The binder covers a stretch of β-sheet and its flanking loops on a YdhG-like domain-containing protein from the Bacteroidota/Chlorobiota group. This surface mixes aromatic side chains with lysines and arginines, and the 84-residue minibinder meets it mainly through its N-terminal loop and first helix.

Target sequence: MAGLATKETERSVQDYIASLENNSKQADSQEILKLMKEVTGYEPKVWGNDKVPNFLIGFGKYKYHRKGSKEEFEWFNVGFAPRKSKLTVYLTFDINEEKKLLDKLGKCKWGKGCLYINKLSDINLPVLKQLVVKSKNAKWH

Starting binder: GPPQTDEELLQHEVRGDLLSDDESSESLIRKIIEEGFAKVFGRKGLKIIYSFLESFIEKYKDDPDPSIAEKAKRMKEFVEELLQ

Here is the predicted structure of the unmutated complex.
Amino acid sequence: MAGLATKETERSVQDYIASLENNSKQADSQEILKLMKEVTGYEPKVWGNDKVPNFLIGFGKYKYHRKGSKEEFEWFNVGFAPRKSKLTVYLTFDINEEKKLLDKLGKCKWGKGCLYINKLSDINLPVLKQLVVKSKNAKWH
Amino acid sequence: GPPQTDEELLQHEVRGDLLSDDESSESLIRKIIEEGFAKVFGRKGLKIIYSFLESFIEKYKDDPDPSIAEKAKRMKEFVEELLQ
Repeated sequence: MAGLATKETERSVQDYIASLENNSKQADSQEILKLMKEVTGYEPKVWGNDKVPNFLIGFGKYKYHRKGSKEEFEWFNVGFAPRKSKLTVYLTFDINEEKKLLDKLGKCKWGKGCLYINKLSDINLPVLKQLVVKSKNAKWH
Repeated sequence: GPPQTDEELLQHEVRGDLLSDDESSESLIRKIIEEGFAKVFGRKGLKIIYSFLESFIEKYKDDPDPSIAEKAKRMKEFVEELLQ
């Protein structure tokens, strides 16, 4: 496996959101962009690589090393990725730790560090905001 | 932790697609093809997709939602039929 080519870019966040295929996805992206910027205080950045146009919008940045390697990598503290069939929210903690918040969050699916949302109107935004607060102060270990 | 490879990042996205309705399975196949091999559906492309599915199944074989690995296995079987 070659590695992690996905990195912070100088691509315009607004140009990327404008390129999304429909107005509903653009509107949801603008709303979550505003939420994450307000909560974190970070400027949003487009993350991606030249090989696969699978971009993400990330907030914050921290550096890490692979175990046994001197190669330095970077990742964001919190972010999201508008996709054709869903909106993925990337968090930097095990979401299952927050069962009470998950019970109030609304219609979504999740994994350890990812929320999968069909549309933002399905989500209790104040609850999502609390999860973003936790993520902005955390990093994976 | 943070993703160690671009494949791991893709695996997280694919898992998310498989957790949704049947349209997610079609979307997943299209996403893999479009993001890696948009204009080539030949034997080489199918072998790459097969290898990705093998790695995906191993990663998520113990996922709390057993449908994740089940759906990926059905997709692998489909790819196997195309490779014959």

All structures and binding outcomes here are computational estimates, and none has been measured. Each mutant is built on and compared with the template, meaning the best design so far.

### Mutant 1: Glu35 to Lys

Glu35, in the binder's second helix, has no stable target contact. Reversing its charge is predicted to be neutral, so the template stays. The lysine rests against target Asn54 but also approaches the positive target Lys86, and these effects may cancel.

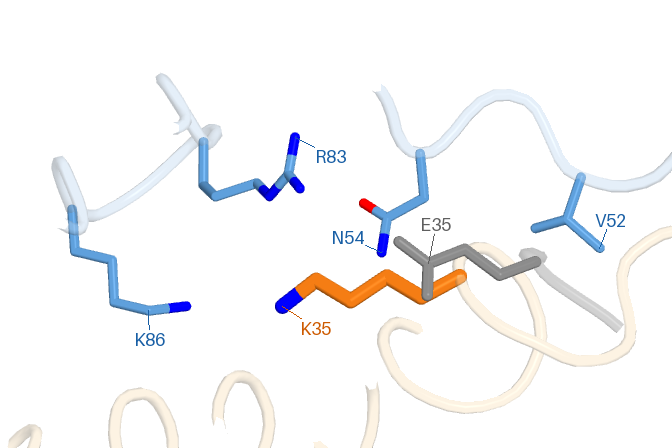
Glu35 to Lys near target Asn54 and Lys86, with the old side chain gray, the new one orange and target residues blue. In every panel, a dashed line is a polar contact in that particular model; the text counts only contacts that most of the models share.

### Mutant 2: Gln4 to Val

Binder loop residue Gln4 lies against target Arg66 and hydrogen-bonds to it through its backbone. Valine comes out level in the prediction and is not kept. It contacts target Phe73 and Trp75 and pairs backbones with target Thr6, apparently an even trade.

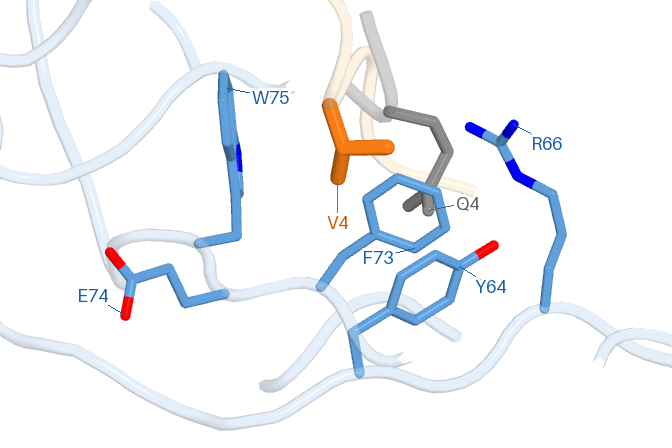
Gln4 to Val, overlaid beside target Arg66, Phe73 and Trp75.

### Mutant 3: Pro2 to Tyr, Glu13 to Tyr, Glu35 to Val

Binder Pro2 touches target Tyr64, Trp75 and Trp140. In helix 1, Glu13 forms salt bridges with target Arg83 and Lys86 and hydrogen bonds with target Thr88 and Tyr90. The calculation strongly disfavors the triple mutant, and no reliable pose emerges. Losing the glutamate's network is a plausible cause, though not isolated here.

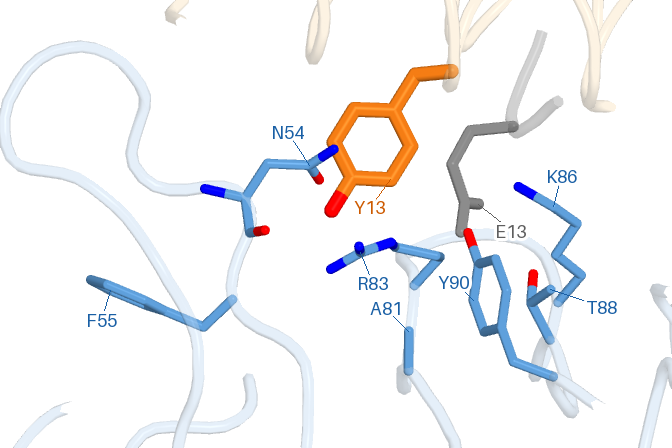
Glu13 to Tyr on the template's pose, among target Arg83, Lys86, Thr88 and Tyr90.

### Mutant 4: Pro3 to Lys, Asp6 to Met, Glu7 to Asp

Binder Pro3 contacts target Tyr64 and Trp75. Early in helix 1, Asp6 hydrogen-bonds to target Ala5 and Thr6, while Glu7 grazes target Met1. The modelled interaction gets weaker. The binder sits differently, with none of the new residues in lasting contact, perhaps because its N-terminal anchoring is lost.

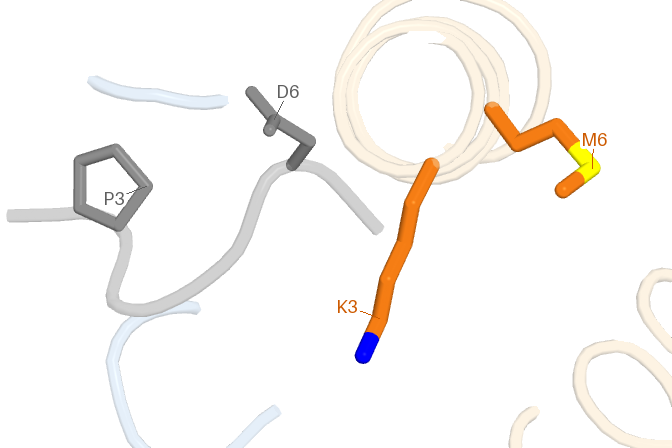
Asp6 to Met and Pro3 to Lys, with the old binder overlaid on the mutant's pose.

### Mutant 5: Glu13 to Ile

Here binder Glu13, the partner of target Arg83 and Lys86, changes alone. The mutation is expected to reduce affinity. The pose shifts, leaving isoleucine against target Asn54. A hydrocarbon cannot replace salt bridges or hydrogen bonds, which suggests this basic patch prefers a carboxylate.

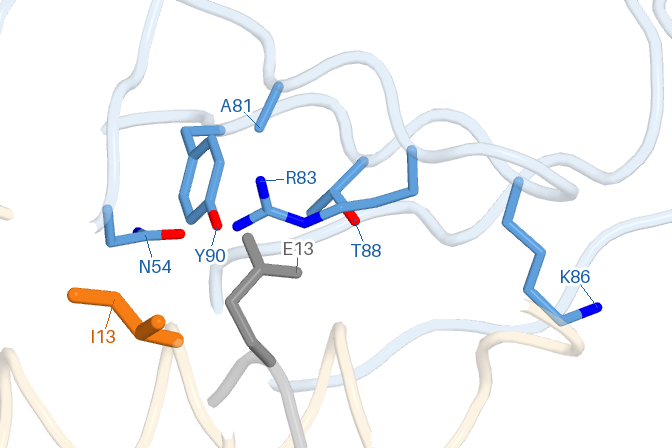
Glu13 to Ile with target Asn54, Arg83 and Lys86.

### Mutant 6: Thr5 to Glu, Leu9 to Asp, Lys31 to Leu

Binder Thr5 touches target Gly3, and Leu9 in helix 1 nestles among target Thr6, Leu56, Trp75 and Tyr90. Lys31 in helix 2 has no consistent partner. This mutant comes out far behind in the prediction and cannot be placed confidently. Putting a charge into Leu9's largely hydrophobic site is the likeliest problem.

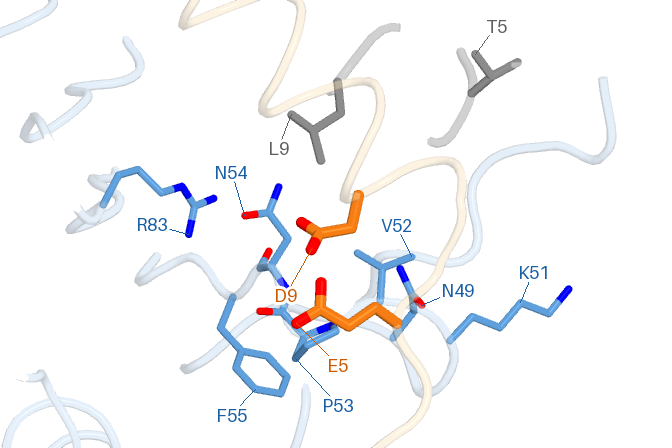
Leu9 to Asp and Thr5 to Glu on the template's pose, near target Asn49, Val52 and Asn54.

### Mutant 7: Gly16 to Leu

Gly16, in binder helix 1, only brushes target Lys86 and Tyr116. Leucine is predicted to be strongly deleterious, and the binding mode becomes uncertain. Having no side chain here may let the helix lie close to the sheet.

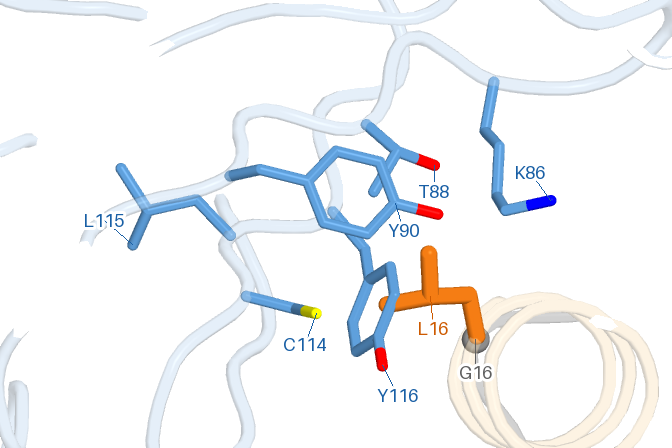
Gly16 to Leu on the template's pose, beside target Lys86, Thr88 and Tyr116.

### Mutant 8: Gly1 to Ile, Gly16 to Ser, Glu35 to Leu

Binder Gly1 grazes target Trp140 and changes alongside the lightly touching Gly16 and unengaged Glu35. The modelled interaction gets much weaker, with no dependable pose. Even serine may be unwelcome at position 16, although the other mutations could contribute.

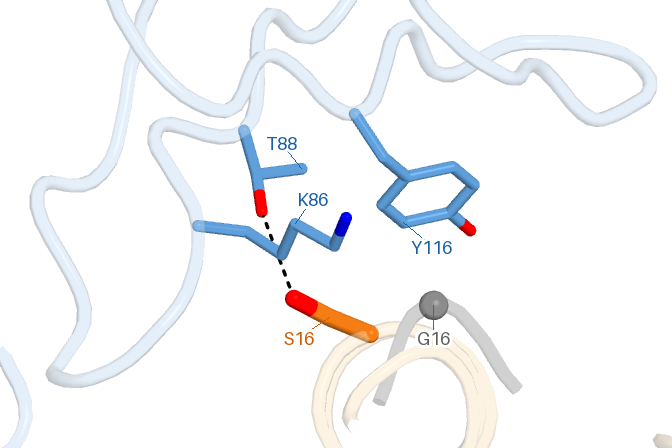
Gly16 to Ser with target Lys86, Thr88 and Tyr116.

### Mutant 9: Leu9 to Asp, Arg30 to Thr, Glu35 to Lys

Binder Leu9 fills the site around target Leu56 and Trp75, whereas Arg30 and Glu35 in helix 2 lack regular partners. The combination is expected to reduce affinity sharply, and its placement is unreliable. Since Glu35 to Lys alone is predicted to be neutral, suspicion again falls on the aspartate.

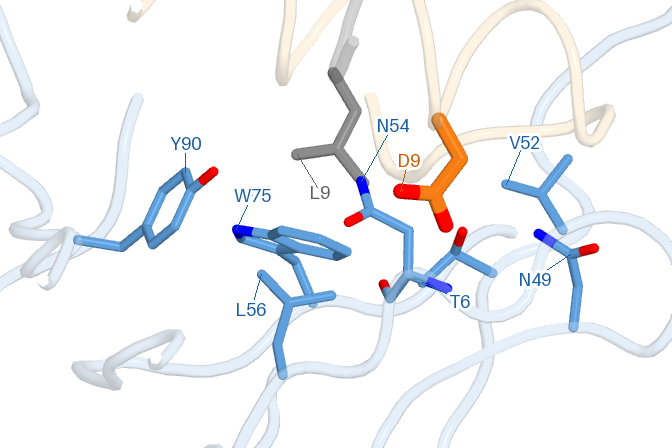
Leu9 to Asp on the template's pose, facing target Leu56, Trp75 and Tyr90.

### Mutant 10: Gly1 to Ile, Glu7 to Val, Gly16 to Phe

These binder residues all make only glancing contact. The mutant is disfavored by the calculation, so the starting design remains the template. Binder Ile1 meets target Trp140, Val7 is unengaged, and Phe16 reaches target Lys86, Leu87, Tyr116 and Ile117. However, binder His12 and Glu13 lose hydrogen bonds to target Tyr116 and Thr88, respectively. The ring seems to find room, but possibly at its neighbors' expense.

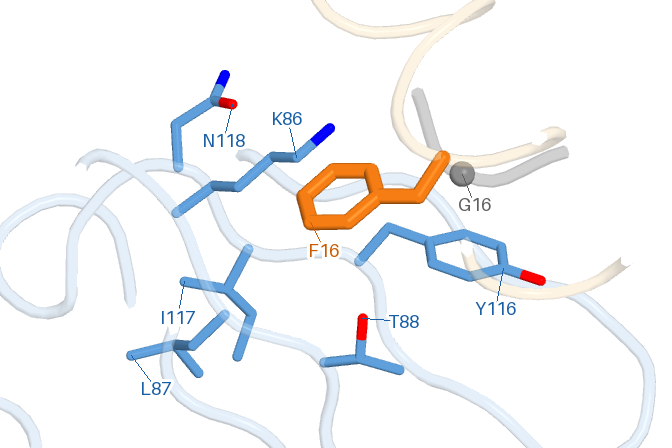
Gly16 to Phe with target Lys86, Leu87, Tyr116 and Ile117.

### Mutant 11: Gly1 to Phe, Gln4 to His, Gly36 to Glu

On the binder, Gly1 skims target Trp140, Gln4 contacts target Arg66, and Gly36 in helix 2 has no steady partner. This mutant comes out ahead in the prediction and becomes the template. Phe1 packs against target Tyr90, Gly113, Cys114 and Trp140, and His4 against target Tyr64, Arg66 and Phe73, while Glu36 stays free. Added aromatic packing may help, but no single mutation can be credited.

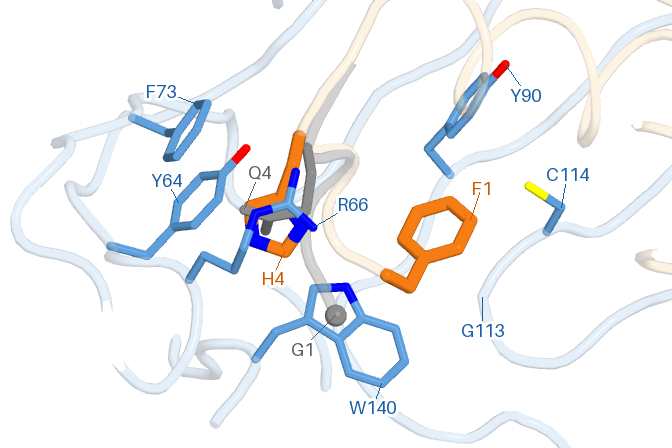
Gln4 to His and Gly1 to Phe among target Tyr64, Arg66, Phe73, Tyr90 and Trp140.

### Mutant 12: Arg15 to Glu

Arg15, in binder helix 1, hydrogen-bonds to the backbone of target Trp110. With glutamate the modelled interaction gets much stronger, and the mutation is carried forward. Glu15 both packs against and hydrogen-bonds to target Tyr116. Binder Asp6 gains a hydrogen bond to target Asn49, and binder Leu10 now touches target Val52 and Asn54. An acid probably also suits this lysine-rich region better than arginine does.

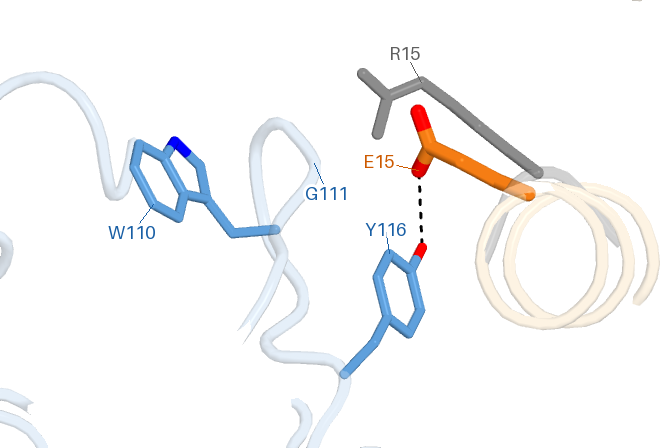
Arg15 to Glu beside target Trp110, Gly111 and Tyr116.

### Mutant 13: Leu9 to Val

Binder Leu9 spans target Thr6, Leu56, Trp75 and Tyr90. Shortening it is predicted to be deleterious. Of those partners valine keeps only Leu56, suggesting that the site needs reach as well as hydrophobicity.

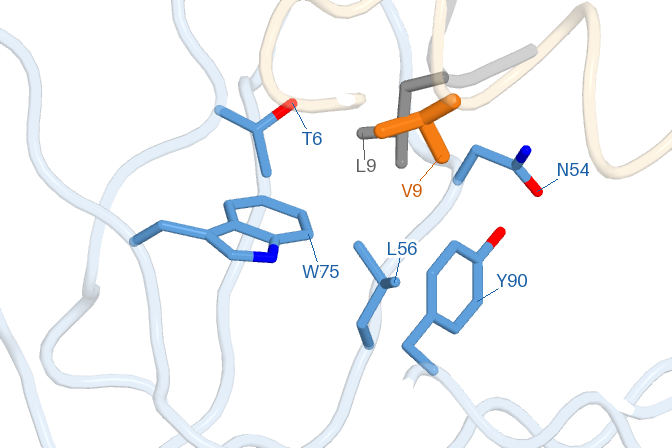
Leu9 to Val with target Thr6, Leu56, Trp75 and Tyr90.

### Mutant 14: Pro2 to Met

In the template's loop, Pro2 lies against target Tyr64 and Trp75. Methionine leaves predicted affinity about unchanged and is not adopted. It contacts target Tyr62, Tyr64 and Trp140, so this aromatic patch seems to accept either nonpolar residue.

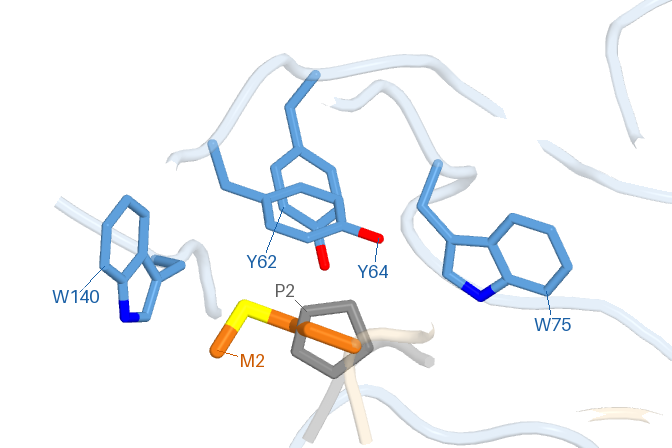
Pro2 to Met among target Tyr62, Tyr64, Trp75 and Trp140.

### Mutant 15: Leu9 to Tyr, Leu28 to Phe, Glu36 to Gln

Binder Leu9 occupies its hydrophobic site. In helix 2, Leu28 touches target Lys84 and Ser85, and Glu36 now rests on target Val52 and Pro53. The mutant comes out behind in the prediction. Tyr9 keeps most of leucine's partners and hydrogen-bonds to target Asn54 and Arg83, Phe28 retains the old contacts, and Gln36 bonds to target Asn54. Binder Asp6 and Glu13 lose hydrogen bonds, but the contacts do not clearly explain the result.

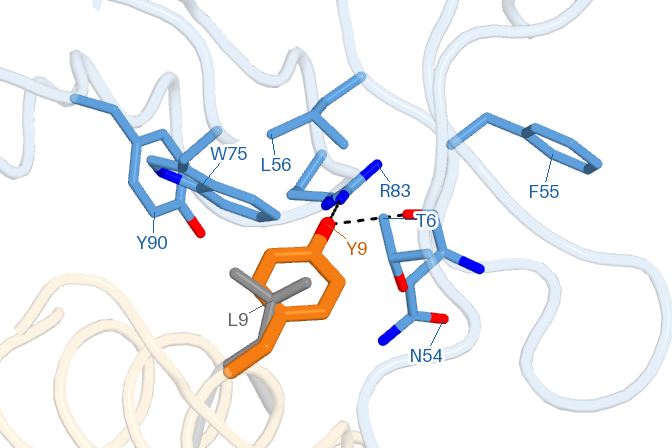
Leu9 to Tyr with target Asn54, Leu56, Trp75, Arg83 and Tyr90.

### Mutant 16: His4 to Gln

The backbone of binder His4 hydrogen-bonds to target Arg66. Restoring glutamine is predicted to be neutral, so histidine stays. Glutamine bonds to the backbone of target Lys67 instead, further suggesting that this loop position is tolerant.

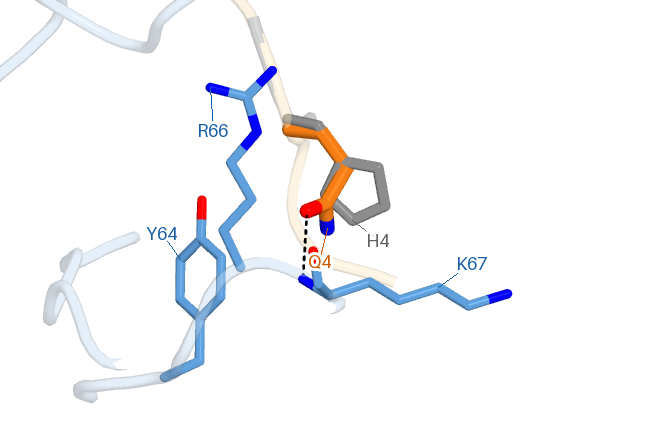
His4 to Gln near target Tyr64, Arg66 and Lys67.

### The resulting design and what the predictions favor

The best design is mutant 12, which carries Gly1 to Phe, Gln4 to His, Arg15 to Glu and Gly36 to Glu. It has a confidently modelled interface and comes out far ahead of the start in the prediction.

Final binder: FPPHTDEELLQHEVEGDLLSDDESSESLIRKIIEEEFAKVFGRKGLKIIYSFLESFIEKYKDDPDPSIAEKAKRMKEFVEELLQ

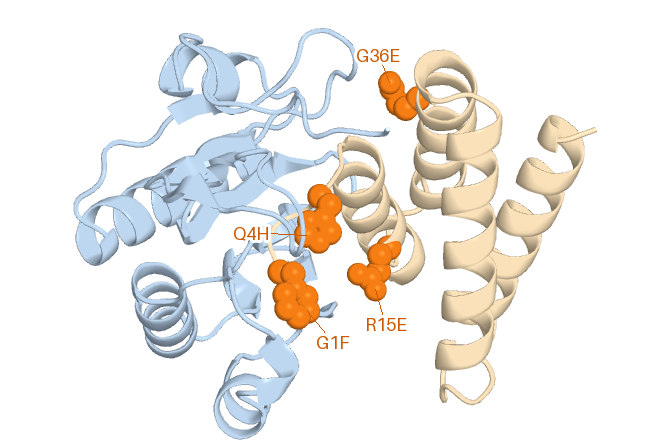
The final complex, with the target pale blue, the binder pale orange and side chains that differ from the start as orange spheres.

The predictions favor an interface carried by binder helix 1, with acids facing the target's basic and polar groups. Glu13 pairs with target Arg83 and Lys86, and Glu15 engages target Tyr116. Binder Asp6 holds the target's N-terminal loop and binder Asp17 pairs with target Lys86, though neither is tested alone. Leucine is preferred at binder position 9, where it reaches target Leu56, Trp75 and Tyr90, and glycine at position 16.

The binder's N-terminal loop looks more forgiving, accepting proline or methionine at position 2 and varied side chains at 4, while Phe1 has support only in combination. The calculations argue against a hydrophobic replacement for Glu13, arginine at 15, a shorter or acidic residue at 9, and adding a side chain at 16.